# A nanobody against the cobalamin biosynthesis protein CbiX

The surface this nanobody covers on CbiX, a cobalamin biosynthesis protein, is built from two helical stretches, the strand residues beside them and a short loop. One stretch is rich in charged side chains, while the other mixes polar and aliphatic ones.

Target sequence: MAAPYIILLAHGSRDPQWKVPFERLHEQLSARHENVALAYWELTEPSLEQIVASVQAQGVTHCKVLPLFFSQGKHLREDLPAQIESLEQRHGLTLELLPPVGEHPSFAGFMELLISELISKEVAVP

Starting nanobody: EVQLVESGGGLVQAGGSLRLSCVASGIEISKSELAWYRQPPGNERDWVATIARSYNVVADSVKGRFTVSRDNAKNTLYLQMNSLEPEDTATYYCWDYYNEIWGQGTLVTVSS

This is the structural model for those sequences.
């Protein structure tokens, strides 16, 4: 079975500098994973639809969408699933919406590692 | 240090074609995520295209007319612009997301 195609979904901004941390993350992940793309929810490109069209053209029929959010606000809880359903219908593929990355059970563990490193740097002198 | 140098701009009549080049140094284009942006006179920079390792995407306004590609041996990113319209008049920039580096830009003027 082929590995699933993962679409990372960032919120977005009209400022190109907003994209930098997401594009850096995607570039690093792409060094180890061939089936990972990056899309933006609004205000900037490439949009989720543009990415879906691009991967569908490669013959992909099933994608997982991973929102790079801390959590979902009320509008995102309603609007994103509706947009996902619309894209599935218009492009003829399956888009499985995953919980936002901030709601992943491992997020607290990541934050603990980060906090521990910051505390250790305050003690350590180069 | 990372540098991006665009070239290939100029004056062209509507309906014509140009190919822009962005020569990179200090990075490997084959492993990089790069973009083309353009700045029309008196306006802000607009996204034109992104090229990534396994895909590329162009703005809807240029879809079917502009194509992005890269030549890894020359460490060069290209923007092939066909069926040019006066609205495509702008300074075109290449952008390296990771290092936050803009090129100097190359001016494209499309006359009617």
């Amino acid at each position: 079975m082929a590995a699933p195609y993962i679409i990372l979904l960032a919120h977005g901004s009209r400022d190109p500098q907003w994209k930098v941390p997401f594009e850096r993350l995607h570039e690093q992940l792409s060094a180890r994973h061939e089936n990972v793309a990056l899309a933006y929810w609004e205000l900037t490109e490439p949009s989720l639809e543009q990415i879906v069209a691009s991967v569908q053209a490669q013959g992909v029929t099933h994608c997982k969408v991973l929102p790079l959010f801390f959590s979902q606000g009320k509008h995102l809880r309603e609007d994103l699933p509706a947009q996902i359903e619309s894209l599935e219908q218009r492009h003829g593929l399956t888009l499985e919406l995953l919980p936002p990355v901030g709601e992943h059970p491992s997020f607290a563990g990541f934050m603990e590692l980060l906090i521990s490193e910051l505390i250790s740097k305050e003690v350590a002198v180069p | 240090e990372v540098q991006l140098v665009e070239s290939g701009g100029g004056l062209v009549q509507a309906g014509g074609s140009l190919r822009l080049s962005c020569v990179a140094s200090g990075i490997e284009i084959s492993k990089s995520e790069l973009a083309w942006y353009r700045q029309p006179p008196g306006n802000e920079r607009d996204w034109v295209a992104t090229i990534a390792r396994s895909y590329n995407v162009v703005a809807d306004s240029v879809k079917g007319r502009f194509t992005v590609s890269r030549d890894n041996a020359k460490n060069t990113l290209y923007l092939q612009m066909n069926s040019l319209e006066p609205e495509d008049t702008a300074t075109y920039y290449c952008w390296d997301y990771y290092n936050e580096i803009w090129g100097q830009g190359t001016l494209v003027t499309v006359s009617s």

Numbering runs sequentially along each chain, with no antibody scheme applied. All structures and binding changes here come from prediction, and none has been measured.

At the start, the binder's CDR1 and CDR3 lie along the charged stretch, from target Pro16 to Ala31. CDR2 reaches across the strand at Ala37 and Leu38 to the helix running from Gln50 to Gln58, and framework Trp47 rests on the target's Glu45–Pro46 loop.

## CDR1 and CDR2 across the helices

The first trial combines Ser32→Arg, Ser54→Arg and Ala59→Pro in the binder, and predicted affinity falls. Originally, the backbone of Ser54 hydrogen-bonds to target Gln58, while Ser32 and Ala59 only graze target Glu27 and Gln50. The variant cannot be placed reliably on the target. The bulky arginines or the rigid proline could be responsible, and the starting design stays.

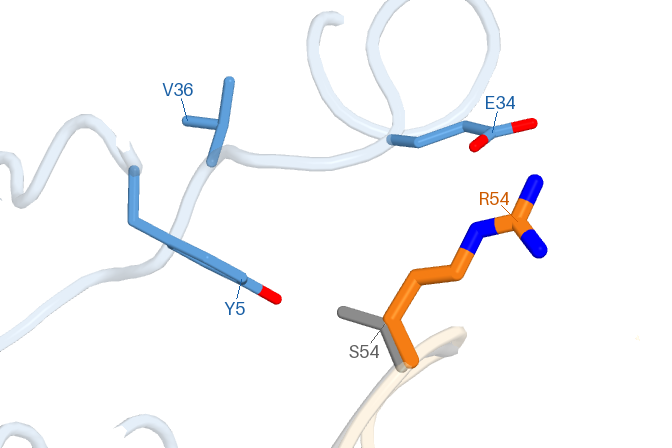
Binder Ser54→Arg near target Tyr5, Glu34 and Val36, with the old side chain gray, the new one orange and target residues blue. Only one of the repeated predictions is pictured each time, with dashes for its possible hydrogen bonds; the description keeps to bonds found in a majority of the models.

With Glu33→Asn alone, in CDR1, predicted affinity rises sharply. The glutamate puts its negative charge close to target Glu23. Asparagine hydrogen-bonds to that carboxylate instead, while keeping the bond to target His26 and the backbone bond to Glu27. Trading repulsion for a hydrogen bond probably explains the gain, and this becomes the best design so far.

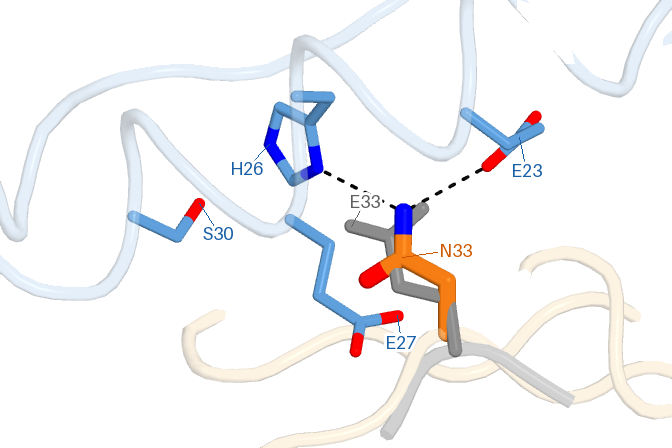
Binder Glu33→Asn with target Glu23, His26, Glu27 and Ser30.

Next come Tyr55→Leu in CDR2 and Tyr98→Val in CDR3, and the modelled interaction gets much weaker. Tyr55 lies against target His26, Ala37 and Ile51 and hydrogen-bonds to the backbone of Leu38, a bond that a leucine side chain cannot make. Tyr98 rests on target Arg24 and Glu27. With both rings gone, no dependable pose emerges, and the pair is set aside.

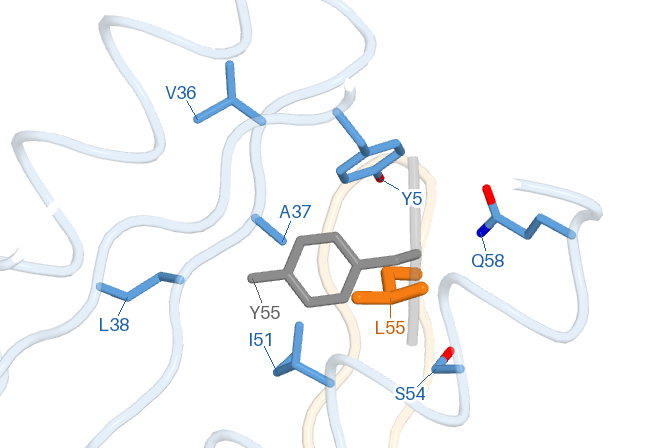
Binder Tyr55→Leu amid target Tyr5, Ala37, Leu38 and Ile51.

The following trial repeats Tyr55→Leu and Tyr98→Val and adds Ala52→Gln. Predicted affinity is higher than for the best design so far. Where Ala52 hardly reaches target His26, glutamine lies against His26 and Leu38 and hydrogen-bonds to the Leu38 backbone, apparently taking over Tyr55's job. Leu55 settles on target Ser54 and Val55, and Val98 on Glu23, Arg24 and Glu27.

Elsewhere, binder Tyr37 and Ser54 lose hydrogen bonds to target Lys19 and Tyr5, and binder Asp60 no longer sits near the like charge of Glu45. Since only Gln52 distinguishes this variant from the previous one, it accounts for the rescue. All three mutations are carried forward.

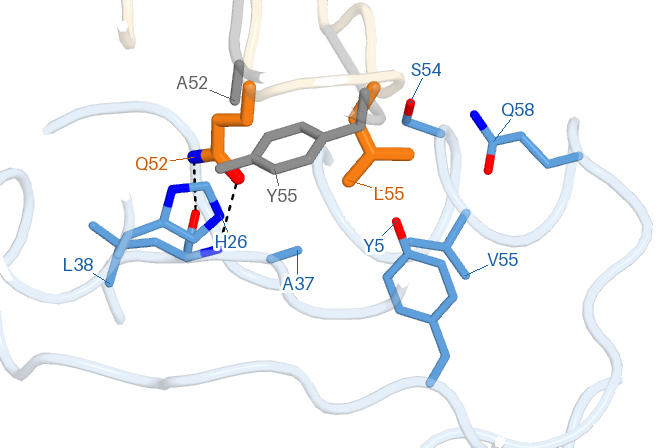
Binder Tyr55→Leu and Ala52→Gln with target His26, Leu38, Ser54 and Val55.

## Along the charged helix

Asn33→Thr lowers predicted affinity steeply. The asparagine's hydrogen bonds to target Glu23, His26 and Glu27 all give way to glancing contact. Threonine is polar too, but its hydroxyl probably sits too near the backbone to do the amide's work. New contacts from binder Gln52 to target Ala37 and from binder Ser54 to Gln58 do not compensate, so Asn33 stays.

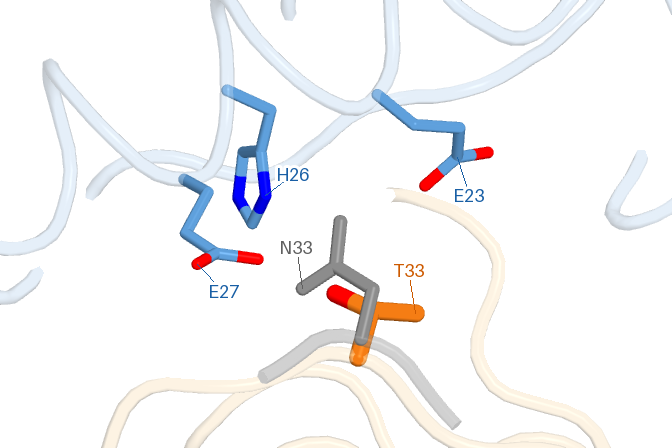
Binder Asn33→Thr facing target Glu23, His26 and Glu27.

When Lys31→Leu in CDR1 is paired with Tyr97→Gly in CDR3, the modelled interaction gets weaker. Position 31 only brushes target Glu27 either way. Tyr97, however, lies across target Lys19 and Glu23, whereas glycine merely skims Val20. Binder Trp95 picks up contact with Lys19, but losing the tyrosine ring is the likelier cause of the drop. Neither mutation is kept.

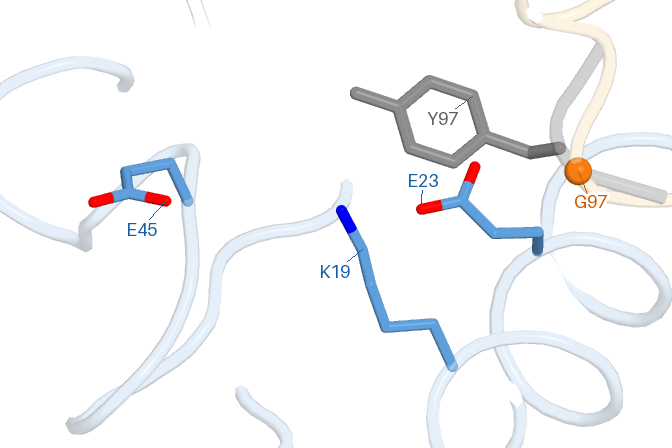
Binder Tyr97→Gly beside target Lys19, Glu23 and Glu45.

A CDR3 trial of Val98→Tyr with Glu100→Gly gives lower predicted affinity. The restored tyrosine gains a backbone hydrogen bond to target Arg24 but lacks valine's packing against Glu23. Glycine gives up the glutamate's contact with target Val20 and bonds to Gln17 through its backbone. Binder Tyr37 also regains its bond to Lys19. Lost packing may outweigh these added bonds, and both mutations are dropped.

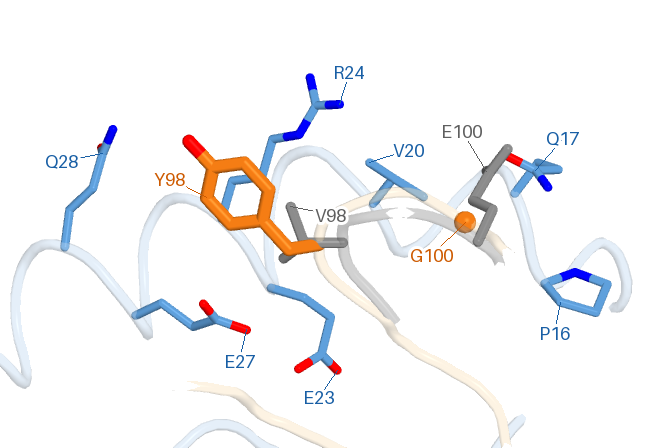
Binder Val98→Tyr and Glu100→Gly along target Gln17, Val20, Glu23, Arg24 and Glu27.

## CDR2 and its neighbours

Asn56→Pro, in CDR2, leaves predicted affinity essentially unchanged. Both residues hydrogen-bond to target Ser54 through their backbone, so the side chain seems to matter little here. The best design so far keeps its asparagine.

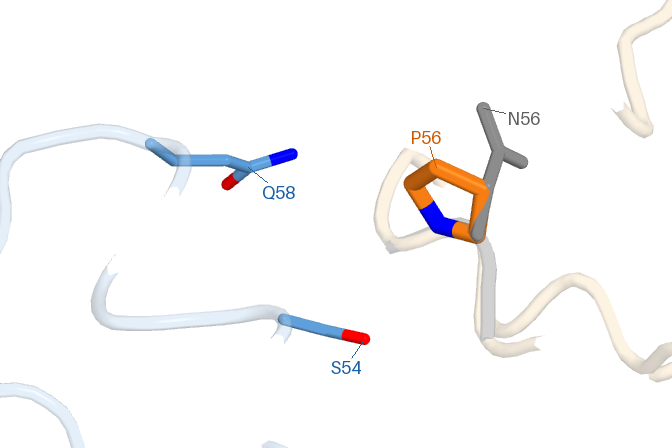
Binder Asn56→Pro next to target Ser54 and Gln58.

With Asn33→Gln and Ala59→Arg together, predicted affinity falls a long way. Glutamine still hydrogen-bonds to target Glu23 and His26, but the backbone bond to Glu27 disappears, perhaps because the longer side chain pushes CDR1 outward. Arg59, like alanine, scarcely meets target Gln50. Binder Asp96 no longer lies near the like charge of Glu27, yet that relief is not enough. Either mutation could be at fault, and neither is retained.

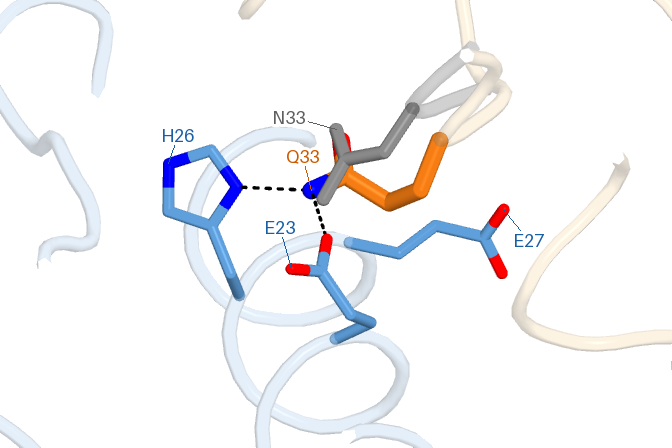
Binder Asn33→Gln with target Glu23, His26 and Glu27.

Gln52→Ser with Leu55→Ile makes the modelled interaction far weaker. No trustworthy pose is found, so the new contacts are unknown. Serine is probably too short to reach the target's Leu38 backbone as glutamine does, and isoleucine changes the shape presented to target Ser54 and Val55. The pair is discarded.

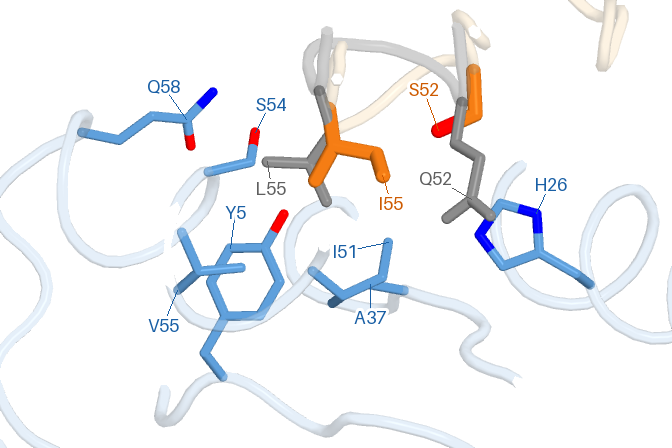
Binder Leu55→Ile and Gln52→Ser, laid onto the earlier design's pose, near target His26, Ala37, Ser54 and Val55.

The trial of Leu55→Phe, Tyr97→Pro and Glu100→Ala yields much lower predicted affinity. Phenylalanine extends leucine's contacts to target Ala37, Ile51 and Gln58, but binder Arg53 and Ser54 lose their hydrogen bonds to Ser30 and Gln58. In CDR3, proline keeps Glu23 but not Lys19, and alanine leaves Val20 and only grazes Gln17. The cost could arise in either loop, and all three are left behind.

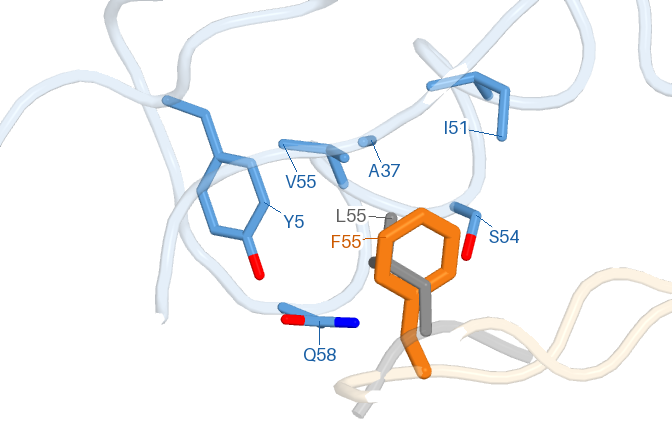
Binder Leu55→Phe among target Ala37, Ile51, Ser54, Val55 and Gln58.

Asn56→Pro returns alongside Val58→Tyr, and predicted affinity rises. Pro56 keeps the backbone bond to target Ser54. Tyr58 touches target Gln50 lightly, as valine does, and also brushes Ser54, while neighbouring binder Val57 gains packing against Ile51. Proline alone made no real difference, which points to the tyrosine or the combination, possibly through better seating of CDR2 on the helix. Both mutations join the best design so far.

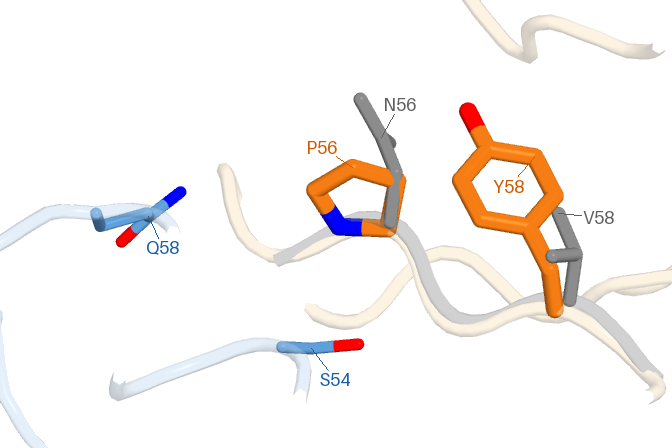
Binder Asn56→Pro and Val58→Tyr beside target Ser54 and Gln58.

## Packing against the two helices

Enlarging the CDR3 ring with Tyr97→Trp weakens the modelled interaction. Tryptophan keeps target Lys19 and Glu23 and also reaches Pro16, while binder Glu100 swaps packing on Gln17 for a hydrogen bond to it. These contacts do not explain the loss, but Tyr97 stays.

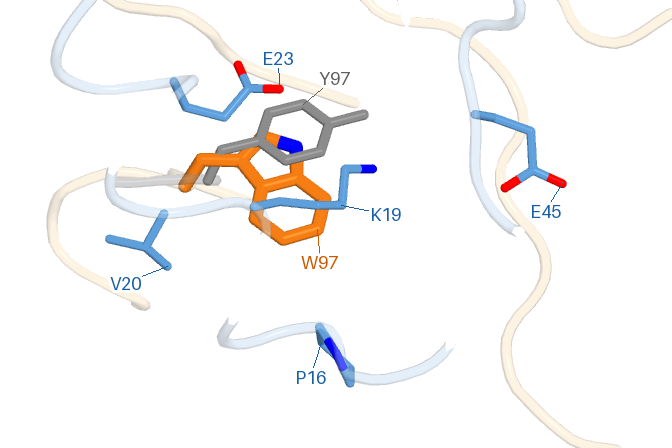
Binder Tyr97→Trp with target Pro16, Lys19 and Glu23.

After Val57→Phe in CDR2, predicted affinity is far lower. Valine sits against target Pro46, Gln50 and Ile51. Phenylalanine keeps these and adds target Ser54, but framework Trp47 loses its contact with Pro46. The ring may be too large for this spot, wedging the framework away from the loop, and valine is retained.

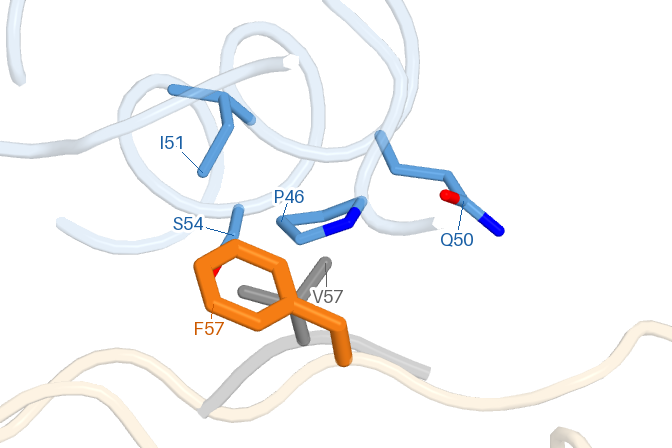
Binder Val57→Phe against target Pro46, Gln50, Ile51 and Ser54.

Combining Arg53→Leu with Tyr97→Pro lowers predicted affinity. Arg53 lies on target Ser30 and hydrogen-bonds to its backbone, whereas leucine, with no side-chain donor, rests on Glu34 instead. Proline again holds Glu23 without Lys19, and binder Glu100 loses its packing on Gln17. Either mutation offers a plausible reason for the decline, and neither is adopted.

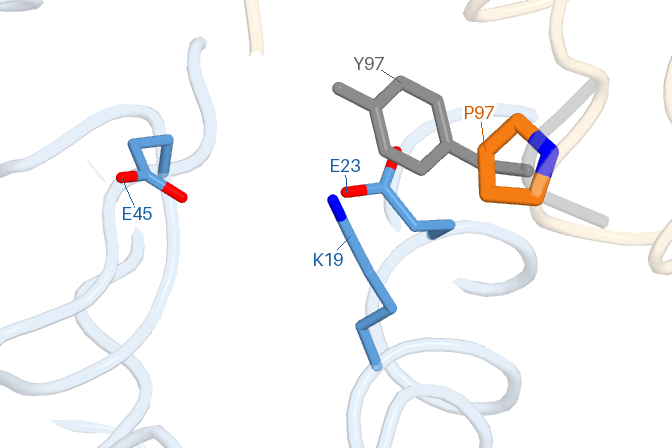
Binder Tyr97→Pro near target Lys19, Glu23 and Glu45.

Val98→Arg places a positive charge near the target's glutamates, and the modelled interaction gets weaker. Arginine touches target Glu27 without forming a salt bridge and gives up valine's packing on Glu23 and Arg24. As with Tyr98, a backbone bond to Arg24 appears and binder Tyr37 bonds to Lys19. Compact valine seems to fit this helix better, and it remains.

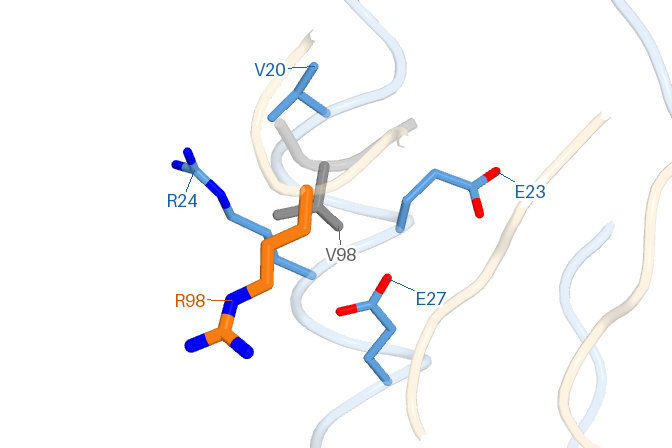
Binder Val98→Arg with target Glu23, Arg24 and Glu27.

With Leu55→Ile on its own, predicted affinity falls. Leucine lies along target Ser54, Val55 and Gln58. Its isomer keeps Val55 but turns toward Tyr5 and Ala37 on the strands, and binder Val57 and Glu100 lose their packing on Ile51 and Gln17. Branching closer to the backbone may seat CDR2 less well, so leucine stays.

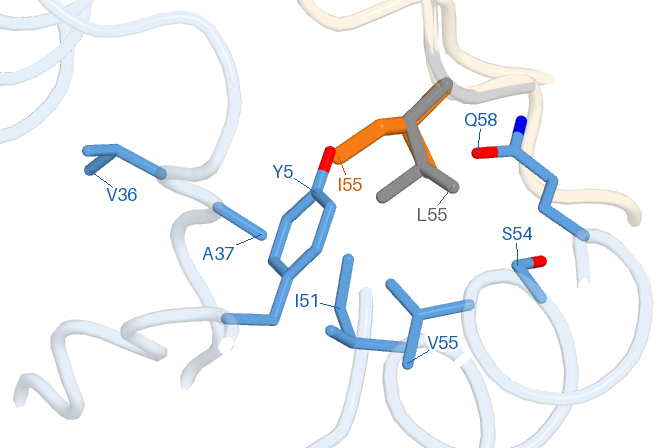
Binder Leu55→Ile among target Tyr5, Ala37, Ser54, Val55 and Gln58.

## What the CbiX surface asks of a binder

The best design overall carries Glu33→Asn, Ala52→Gln, Tyr55→Leu, Asn56→Pro, Val58→Tyr and Tyr98→Val. Its predicted affinity is far higher than at the start, and its interface is modelled with confidence.

Final nanobody: EVQLVESGGGLVQAGGSLRLSCVASGIEISKSNLAWYRQPPGNERDWVATIQRSLPVYADSVKGRFTVSRDNAKNTLYLQMNSLEPEDTATYYCWDYVNEIWGQGTLVTVSS

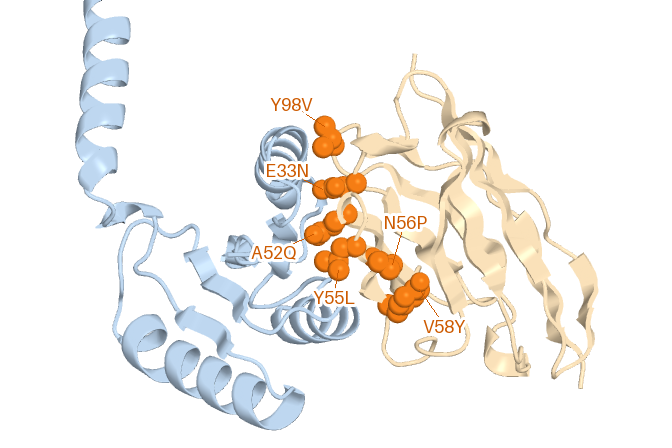
The final complex, with the target pale blue, the binder pale orange and the side chains that differ from the start as orange spheres.

The predictions favor well-placed neutral amides at the centre of the site. Binder Asn33 hydrogen-bonds to target Glu23, His26 and Glu27, where an acid or a short hydroxyl does much worse. Gln52 supplies the bond to the target's Leu38 backbone, and every variant with neither Gln52 nor Tyr55 lacks a reliable pose.

Against the Gln50–Gln58 helix, they favor aliphatic side chains of particular size and shape: leucine at binder position 55 and valine at 57, with Pro56 and Tyr58 alongside and Trp47 on the Glu45–Pro46 loop. Along the charged helix they favor Tyr97 across target Lys19 and Glu23 and a compact Val98. Binder Arg53 and Glu100 look worth keeping, though neither was changed alone.

The predictions argue against an acid facing target Glu23, against stripping the ring from binder position 97, and against adding bulk just to touch more of the target. Phe57 and Trp97 each reach further than the residues they replace, and each lowers predicted affinity.